Researcher: The target is an IPExxxVDY family protein from Reichenbachiella: MSRSVKKLKLKADYSYDFHLIGIISQSKDYTVSWAINRALDIGLKKESDLEVDLKNAEKLTISNFVFENDFRRFTLLANKVLTETAMTQKLFVPSLGTFDFLLKIEEFEETSDLELLFTALRRSEKIDSIVKLDVKKIKEKESFLF

The starting design is an 81-residue minibinder: NEEDEQVFSFEDDELMLYNFDSDDKEIKALAYQSNDDPDKYDAFIRYRNKKDPDEQEKIKEEFDSIEEAKAYLREKIAEYL

Here is the predicted structure of the unmutated complex.
């Protein structure tokens, strides 16, 4: 009687279950990483650069700092390419060009109170402004699924 | 035209983002709900003349509404362009 429904493979999770913070700072990537480490009491360390393919076969190389513990993974990404062109900058996420850095926070365990982390970040002398971003509103949101 | 410019902007009822970048200047601006007071809104703007490192400004101002913060930024952006 009932018809067999075509079984779909488990879809990839597109929930965007991470927090994204835009950071404005004129400091170098290493200095911003240090400032975040002091503010949040974590240990961001430089990892291999993130390579991103552009539509025209051009590749971007993005500075990448990571810290992971049992509860969270923090990923600090420079929004500007490491080698800047003489004319205009190339950006990891162009719609977020206002921000010099992007901080991705993935939570592995029960949700903790991230507002204390945001308050601590705002007080760093090396950070001009932070904004918590709604990832689902970002045009290039798939760029964060790495 | 020989001048390369990049302009990126985004607005909704809670946020304004603006980024202007050219070979001679950079403007970064945002308006957002204050993290310290949900009834307040911050406007931040950073201007930099790439040809003159002494010509730059950073301004952060507080407002009672997102519309006021956005209006302030639009005025400042026009001043720097």
């Amino acid at each position: 009687m009932s018809r067999s429904v075509k079984k779909l493979k488990l879809k990839a999770d597109y929930s965007y279950d991470f927090h994204l913070i835009g950071i404005i700072s004129q400091s170098k990537d290493y200095t911003v990483s240090w400032a975040i480490n002091r503010a949040l009491d974590i240990g961001l360390k430089k990892e291999s650069d993130l390579e991103v393919d552009l539509k025209n076969a051009e590749k971007l190389t993005i500075s990448n700092f990571v810290f992971e513990n049992d509860f969270r993974r923090f990923t600090l990404l420079a929004n500007k390419v490491l080698t800047e062109t003489a004319m205009t900058q190339k950006l990891f996420v162009p719609s977020l060009g206002t921000f010099d850095f992007l901080l991705k926070i993935e939570e592995f365990e029960e949700t903790s109170d991230l507002e204390l982390l945001f308050t601590a970040l705002r007080r760093s002398e090396k950070i001009d402004s932070i904004v918590k971003l709604d990832v689902k509103k970002i045009k290039e949101k798939e760029s964060f699924l790495f | 035209n020989e001048e390369d410019e990049q302009v990126f902007s985004f607005e909704d009822d809670e946020l304004m983002l603006y980024n202007f970048d050219s070979d001679d200047k950079e403007i970064k601006a945002l308006a957002y709900q204050s993290n310290d007071d949900p009834d307040k809104y911050d406007a931040f703007i950073r201007y930099r003349n790439k040809k003159d490192p002494d010509e730059q400004e950073k301004i952060k101002e507080e407002f009672d509404s997102i519309e006021e913060a956005k209006a302030y930024l639009r005025e400042k952006i026009a001043e720097y362009l």

Where do they meet?

Modeller: The binder's strands cover a patch of target strands and loops. Binder Tyr18 makes a backbone hydrogen bond to target Thr98, and binder Leu17, Leu30 and Phe44 cover a nonpolar area formed by target Ile24, Phe99 and Val131. Around it lie the target's charged Lys80, Asp100, Arg122, Asp128 and Lys137. All structures and binding effects here are computed and would need experiments to confirm them.

Researcher: With that design as the reference, what does Phe8Asn do in the binder's first strand?

Modeller: Predicted affinity is higher. Phe8 rests against target Leu91 and Pro94, while the smaller, polar Asn8 keeps only Pro94. Some hydrogen bonds elsewhere also disappear, so the contacts don't explain the gain. This variant becomes the reference.

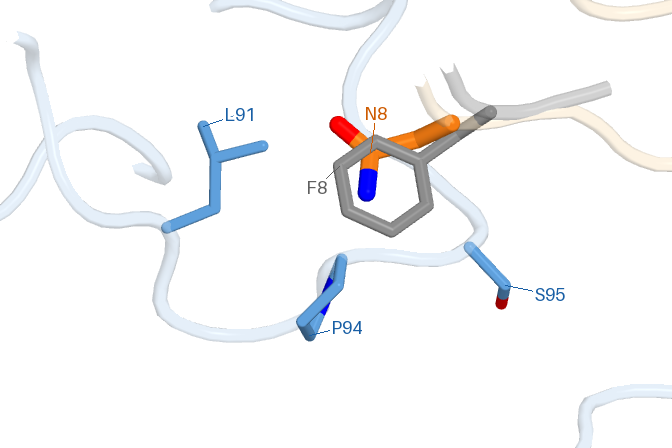
Phe8Asn near target Leu91, Pro94 and Ser95, with the old side chain gray, the new one orange and target residues blue. In every panel, a dashed line is a polar contact in that particular model; the description keeps to bonds found in a majority of the models.

Researcher: What about Phe10Ile with Leu17Tyr, in the first and second strands?

Modeller: The modelled interaction gets much weaker. Phe10 lies against target Lys137, whereas Ile10 only grazes target Ser95. Tyr17 keeps the leucine's contact with target Phe99 and adds Leu96 and Leu133. Its larger, hydroxyl-bearing ring may fit this nonpolar spot poorly, but either edit could be responsible. Neither is kept.

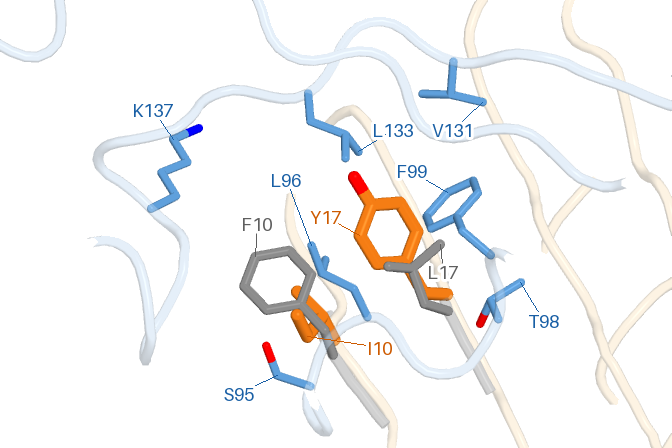
Leu17Tyr and Phe10Ile, with target Ser95, Leu96, Phe99, Leu133 and Lys137.

Researcher: And Asn8Met together with Glu26Tyr in the third strand?

Modeller: That pair is predicted to diminish binding sharply. Met8 touches target Pro94 as Asn8 does. Binder Glu26 has little contact in this reference, and Tyr26 gains a hydrogen bond to target Gln26. However, binder Asp21 and Lys28 lose their bonds to the target backbone at Gln89 and Gly97. The bulkier side chains may shift the binder's seating. The reference stays.

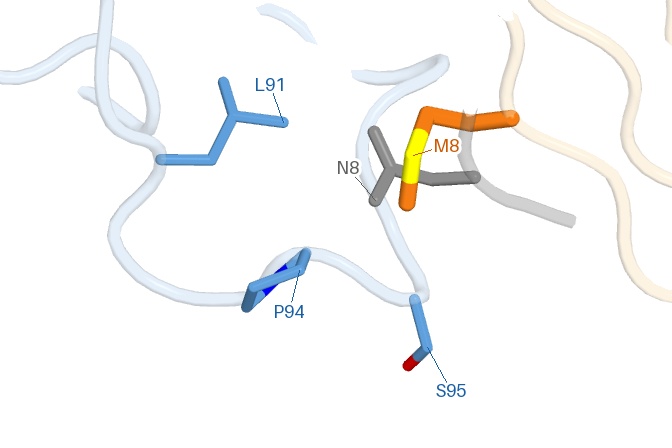
Asn8Met beside target Leu91, Pro94 and Ser95.

Researcher: How do Leu30Val in the third strand and Lys60Arg in the fifth fare?

Modeller: They are predicted to boost binding. Leu30 reaches target Ile24, Phe99 and Val131, and the shorter Val30 retains just Val131. Lys60 only skims the target, while Arg60 donates a hydrogen bond to the backbone of target Asp128. Salt bridges also form from binder Glu26 to target Lys80 and binder Arg46 to target Asp128. Valine suits a strand and arginine offers more hydrogen bond donors, so either may help. Both enter the reference.

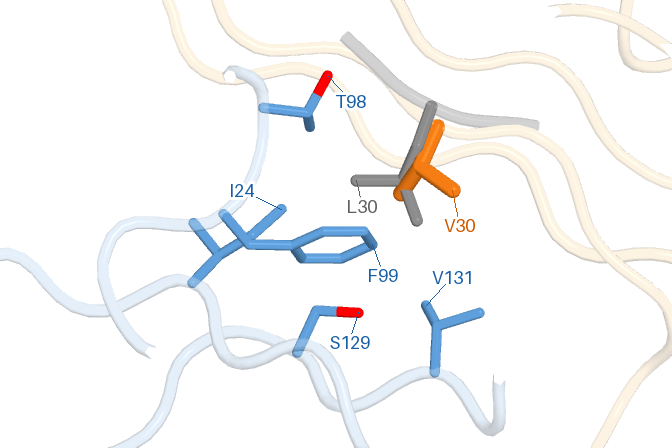
Leu30Val among target Ile24, Phe99 and Val131.

Researcher: What happens with Asn19Thr in the second strand and Gln56Ser in the fifth?

Modeller: Predicted affinity is far lower. Asn19 lies against target Gly97 and Thr98, and Thr19 forms hydrogen bonds to both. Ser56, though, seems too short to keep the glutamine's bond to target Gln26. Binder Asn8 also leaves target Pro94, and binder Asp21 loses its bond to target Gln89. The new bonds apparently don't compensate, and both edits are dropped.

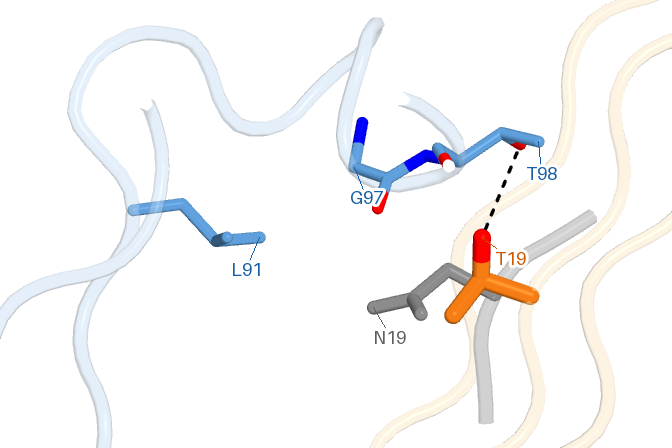
Asn19Thr next to target Leu91, Gly97 and Thr98.

Researcher: What does Phe10Ile do alone?

Modeller: It is predicted to be deleterious. In this reference Phe10 brushes target Ser95 and Lys137, whereas Ile10 settles against Ser95 alone. Binder Leu17 loses touch with target Thr98, and the Asp21 bond to target Gln89 goes again. A flat ring may suit the space beside the lysine better than a branched chain. Phe10 stays.

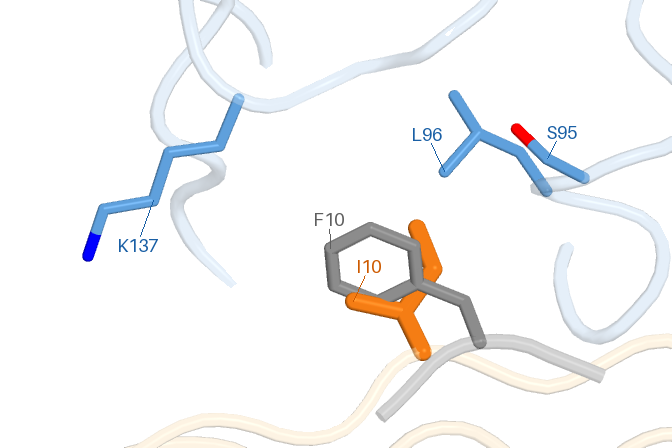
Phe10Ile with target Ser95, Leu96 and Lys137.

Researcher: How about Leu17Gln with Arg60Asn?

Modeller: The variant scores below the reference in the predictions. Leu17 contacts target Leu96, Thr98 and Phe99. Gln17 gives up Phe99 and gains hydrogen bonds to Thr98 and the Ser95 backbone. The short Asn60 loses the arginine's bond to target Asp128. Lost nonpolar contact and lost reach are both plausible costs, and neither edit is retained.

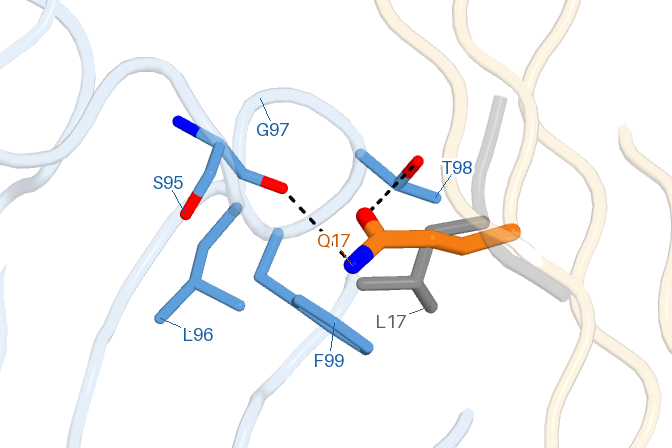
Leu17Gln near target Ser95, Leu96, Thr98 and Phe99.

Researcher: What of Lys28Asn and Tyr32Gln in the third strand, plus Asn35Phe in the following loop?

Modeller: Together they are predicted to be beneficial. Lys28 has a salt bridge to target Asp100 but sits near the like charge of target Lys80. Asn28 gives up that bridge and a bond to target Gly97, and hydrogen-bonds to Lys80 instead. Gln32 trades the tyrosine's contact with target Val131 for a bond to the Ile130 backbone. Phe35 extends the asparagine's contact with target Arg122 to Ile130 and Lys132. Relieved repulsion, backbone bonding and broader contact could each contribute. All three join the reference.

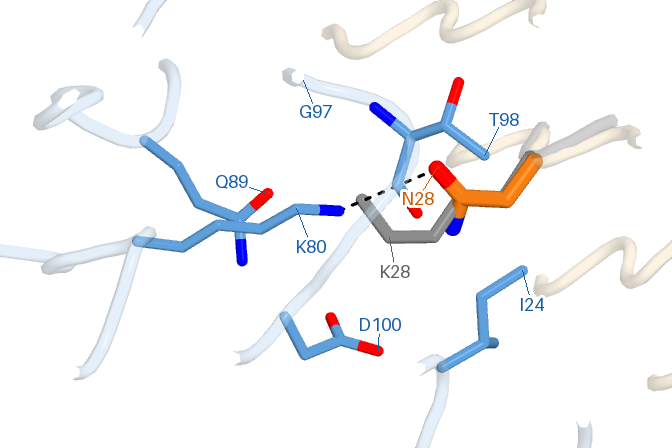
Lys28Asn with target Lys80, Gly97, Thr98 and Asp100.

Researcher: And Asp12Phe, in the first strand, with Phe35Arg?

Modeller: The modelled interaction gets weaker. Phe12 still touches target Lys137 but cannot form the aspartate's salt bridge. Arg35 finds a salt bridge to target Glu115 and touches Phe118, yet leaves Ile130 and Lys132 and brings positive charge beside Arg122. Both edits may be poorer matches for their basic neighbours. The reference is unchanged.

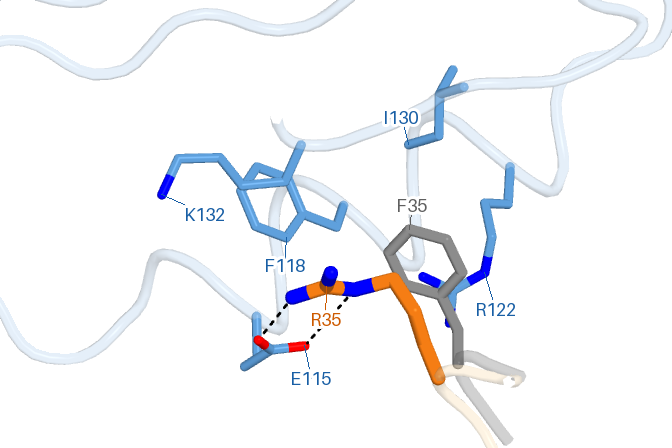
Phe35Arg among target Glu115, Phe118, Arg122, Ile130 and Lys132.

Researcher: What about Glu5Met, in the loop before the first strand, with Asn8Thr?

Modeller: The pair is predicted to be neutral. Position 5 hardly meets target Thr88 with either side chain. Thr8 exchanges the asparagine's contact with target Pro94 for glancing ones around the same loop, which suggests another small polar residue can serve here. Neither edit is adopted.

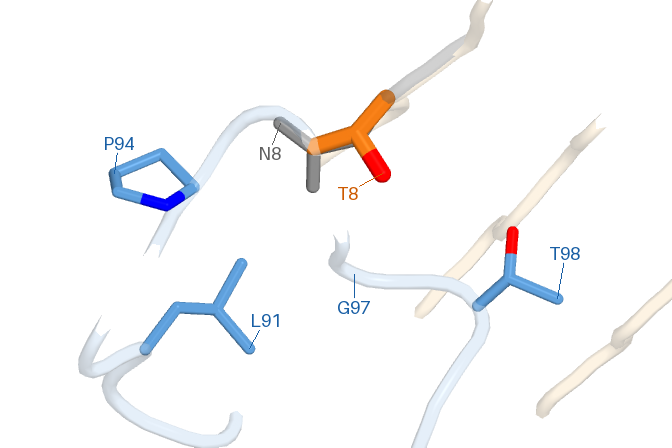
Asn8Thr near target Leu91, Pro94, Gly97 and Thr98.

Researcher: What does Phe35Gln do?

Modeller: Predicted affinity is about the same. Gln35 stays against target Arg122 but loses the ring's contacts with Ile130 and Lys132. Those contacts therefore seem dispensable, and the earlier three-edit gain may not depend on the ring. The reference keeps Phe35.

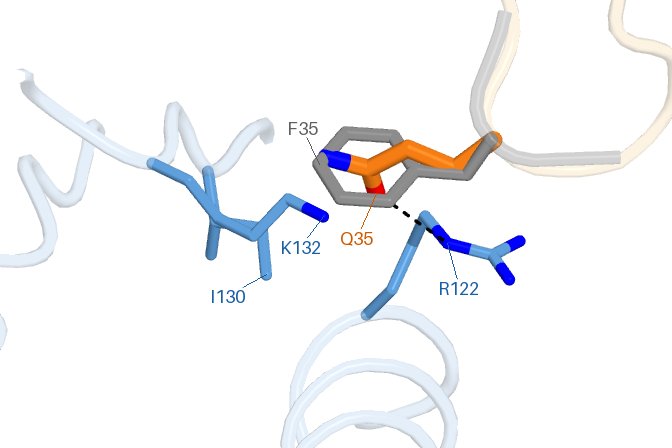
Phe35Gln beside target Arg122, Ile130 and Lys132.

Researcher: How does Gln6Lys, in the first strand, do with Asn19Tyr?

Modeller: It scores level with the reference in the predictions. Lys6 swaps the glutamine's bond to the target Gln89 backbone for one to Thr88, and approaches the like charge of target Lys90. Tyr19 loses the asparagine's bond to target Gly97 but reaches Lys80 and Leu91 and hydrogen-bonds to Gln89. Gains and losses may cancel, and neither edit is kept.

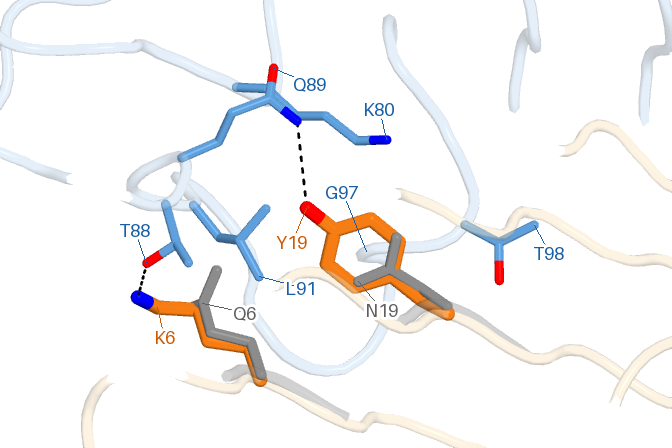
Asn19Tyr and Gln6Lys, with target Lys80, Thr88, Gln89, Leu91 and Gly97.

Researcher: And Tyr18Phe in the second strand with Phe44His in the fourth?

Modeller: They are predicted to diminish binding. Phe18 preserves the backbone bond to target Thr98, which needs no particular side chain. His44 replaces the phenylalanine's contacts with target Ile24, Asp128 and Ser129 with a hydrogen bond to Ser129. Uncovering nonpolar Ile24 is a plausible cost, although losing the Tyr18 hydroxyl could matter too. The reference stands.

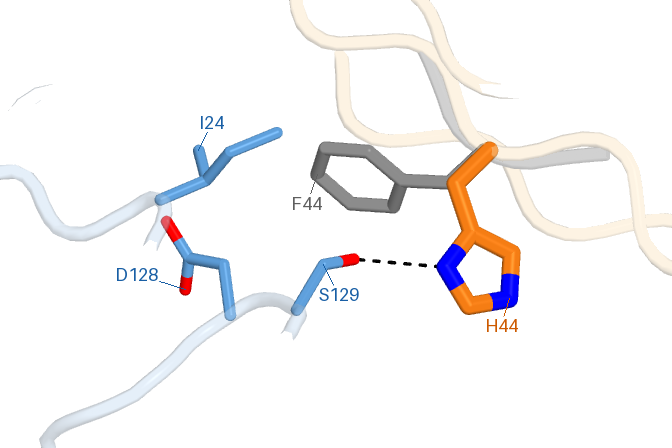
Phe44His against target Ile24, Asp128 and Ser129.

Researcher: What follows from Phe35Leu, Arg46Lys and Lys58Leu?

Modeller: The modelled interaction is essentially unchanged. Leu35 keeps target Arg122 and Ile130 but not Lys132. In the fourth strand, Lys46 retains the salt bridge to target Asp128, losing the one to Asp100 but also the repulsion from Lys80. In the fifth, Leu58 still touches target Asp128 without the lysine's salt bridge or its bond to Gln26. Binder Gln56 lets go of target Gln26 too. This polar network seems to have some slack. None of the edits carries forward.

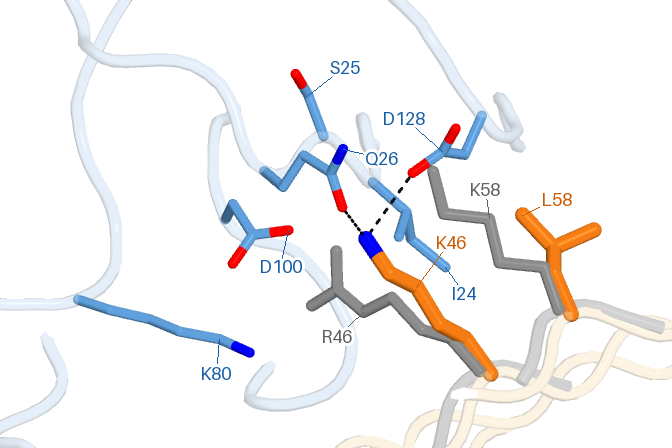
Arg46Lys and Lys58Leu, with target Gln26, Lys80, Asp100 and Asp128.

Researcher: What about Glu5Val?

Modeller: It is predicted to be neutral. Like the glutamate, Val5 only skirts target Thr88, so this position probably contributes little. Glu5 remains.

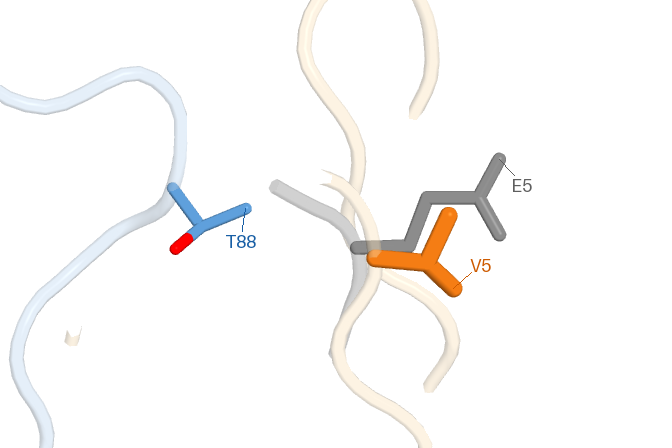
Glu5Val near target Thr88.

Researcher: And Asn19Tyr by itself?

Modeller: Predicted affinity barely moves. Tyr19 again trades the bond to target Gly97 for one to Gln89 and spreads over Lys80 and Leu91. Meanwhile, binder Asn28 switches its hydrogen bond from target Lys80 to the Thr98 backbone. The larger side chain seems to rearrange the interface without strengthening it, and Asn19 stays.

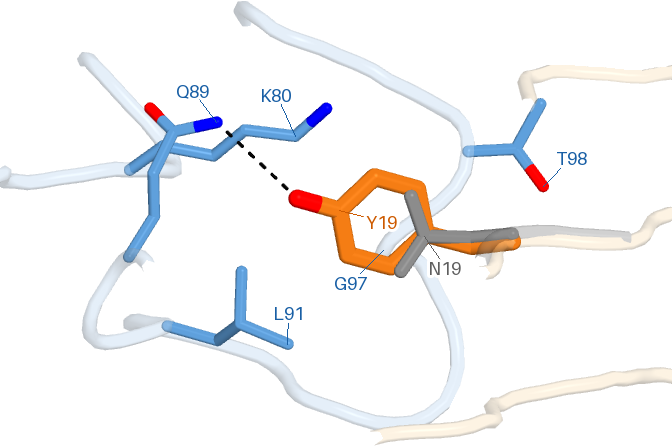
Asn19Tyr with target Lys80, Gln89, Leu91, Gly97 and Thr98.

Researcher: Which design is best overall?

Modeller: The one carrying Phe8Asn, Lys28Asn, Leu30Val, Tyr32Gln, Asn35Phe and Lys60Arg. Its predicted affinity is far higher than the starting design's, and its interface is modelled with confidence.

Its sequence is: NEEDEQVNSFEDDELMLYNFDSDDKEINAVAQQSFDDPDKYDAFIRYRNKKDPDEQEKIREEFDSIEEAKAYLREKIAEYL

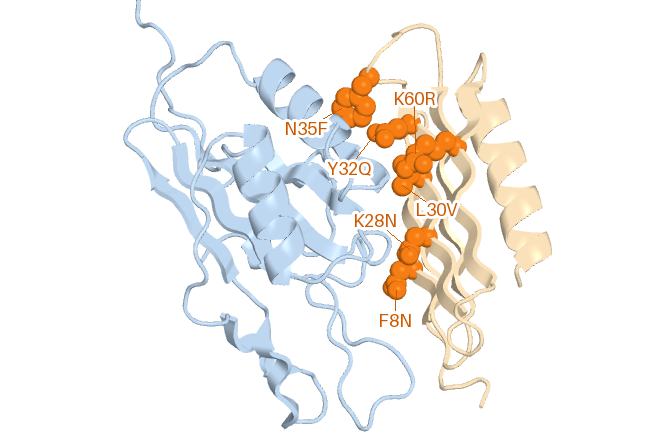
The final complex, with the target pale blue, the binder pale orange and side chains that differ from the start as orange spheres.

Researcher: So what does this target want from a binder?

Modeller: The predictions favor a nonpolar centre, with binder Leu17, Val30 and Phe44 meeting target Phe99, Val131 and Ile24, beside the backbone bond from binder Tyr18 to target Thr98. They favor a small polar residue at binder position 8 and phenylalanine over isoleucine at 10, the preferences best supported by single edits.

Around that centre, they favor an uncharged amide at binder position 28 facing target Lys80, Asp12 facing target Lys137, and long side chains at 32 and 60 that reach the target backbone at Ile130 and Asp128. These preferences, like those in the centre, come from combined edits and are less certain. Position 5 is permissive, 19 accepts tyrosine, and 35 accepts several uncharged residues.

The predictions argue for caution with polar replacements at 17 or 44, shortening 56 or 60, tyrosine at 26, and positive charge beside target Arg122. Extra hydrogen bonds are not enough, since several variants gain them and still fall in predicted affinity.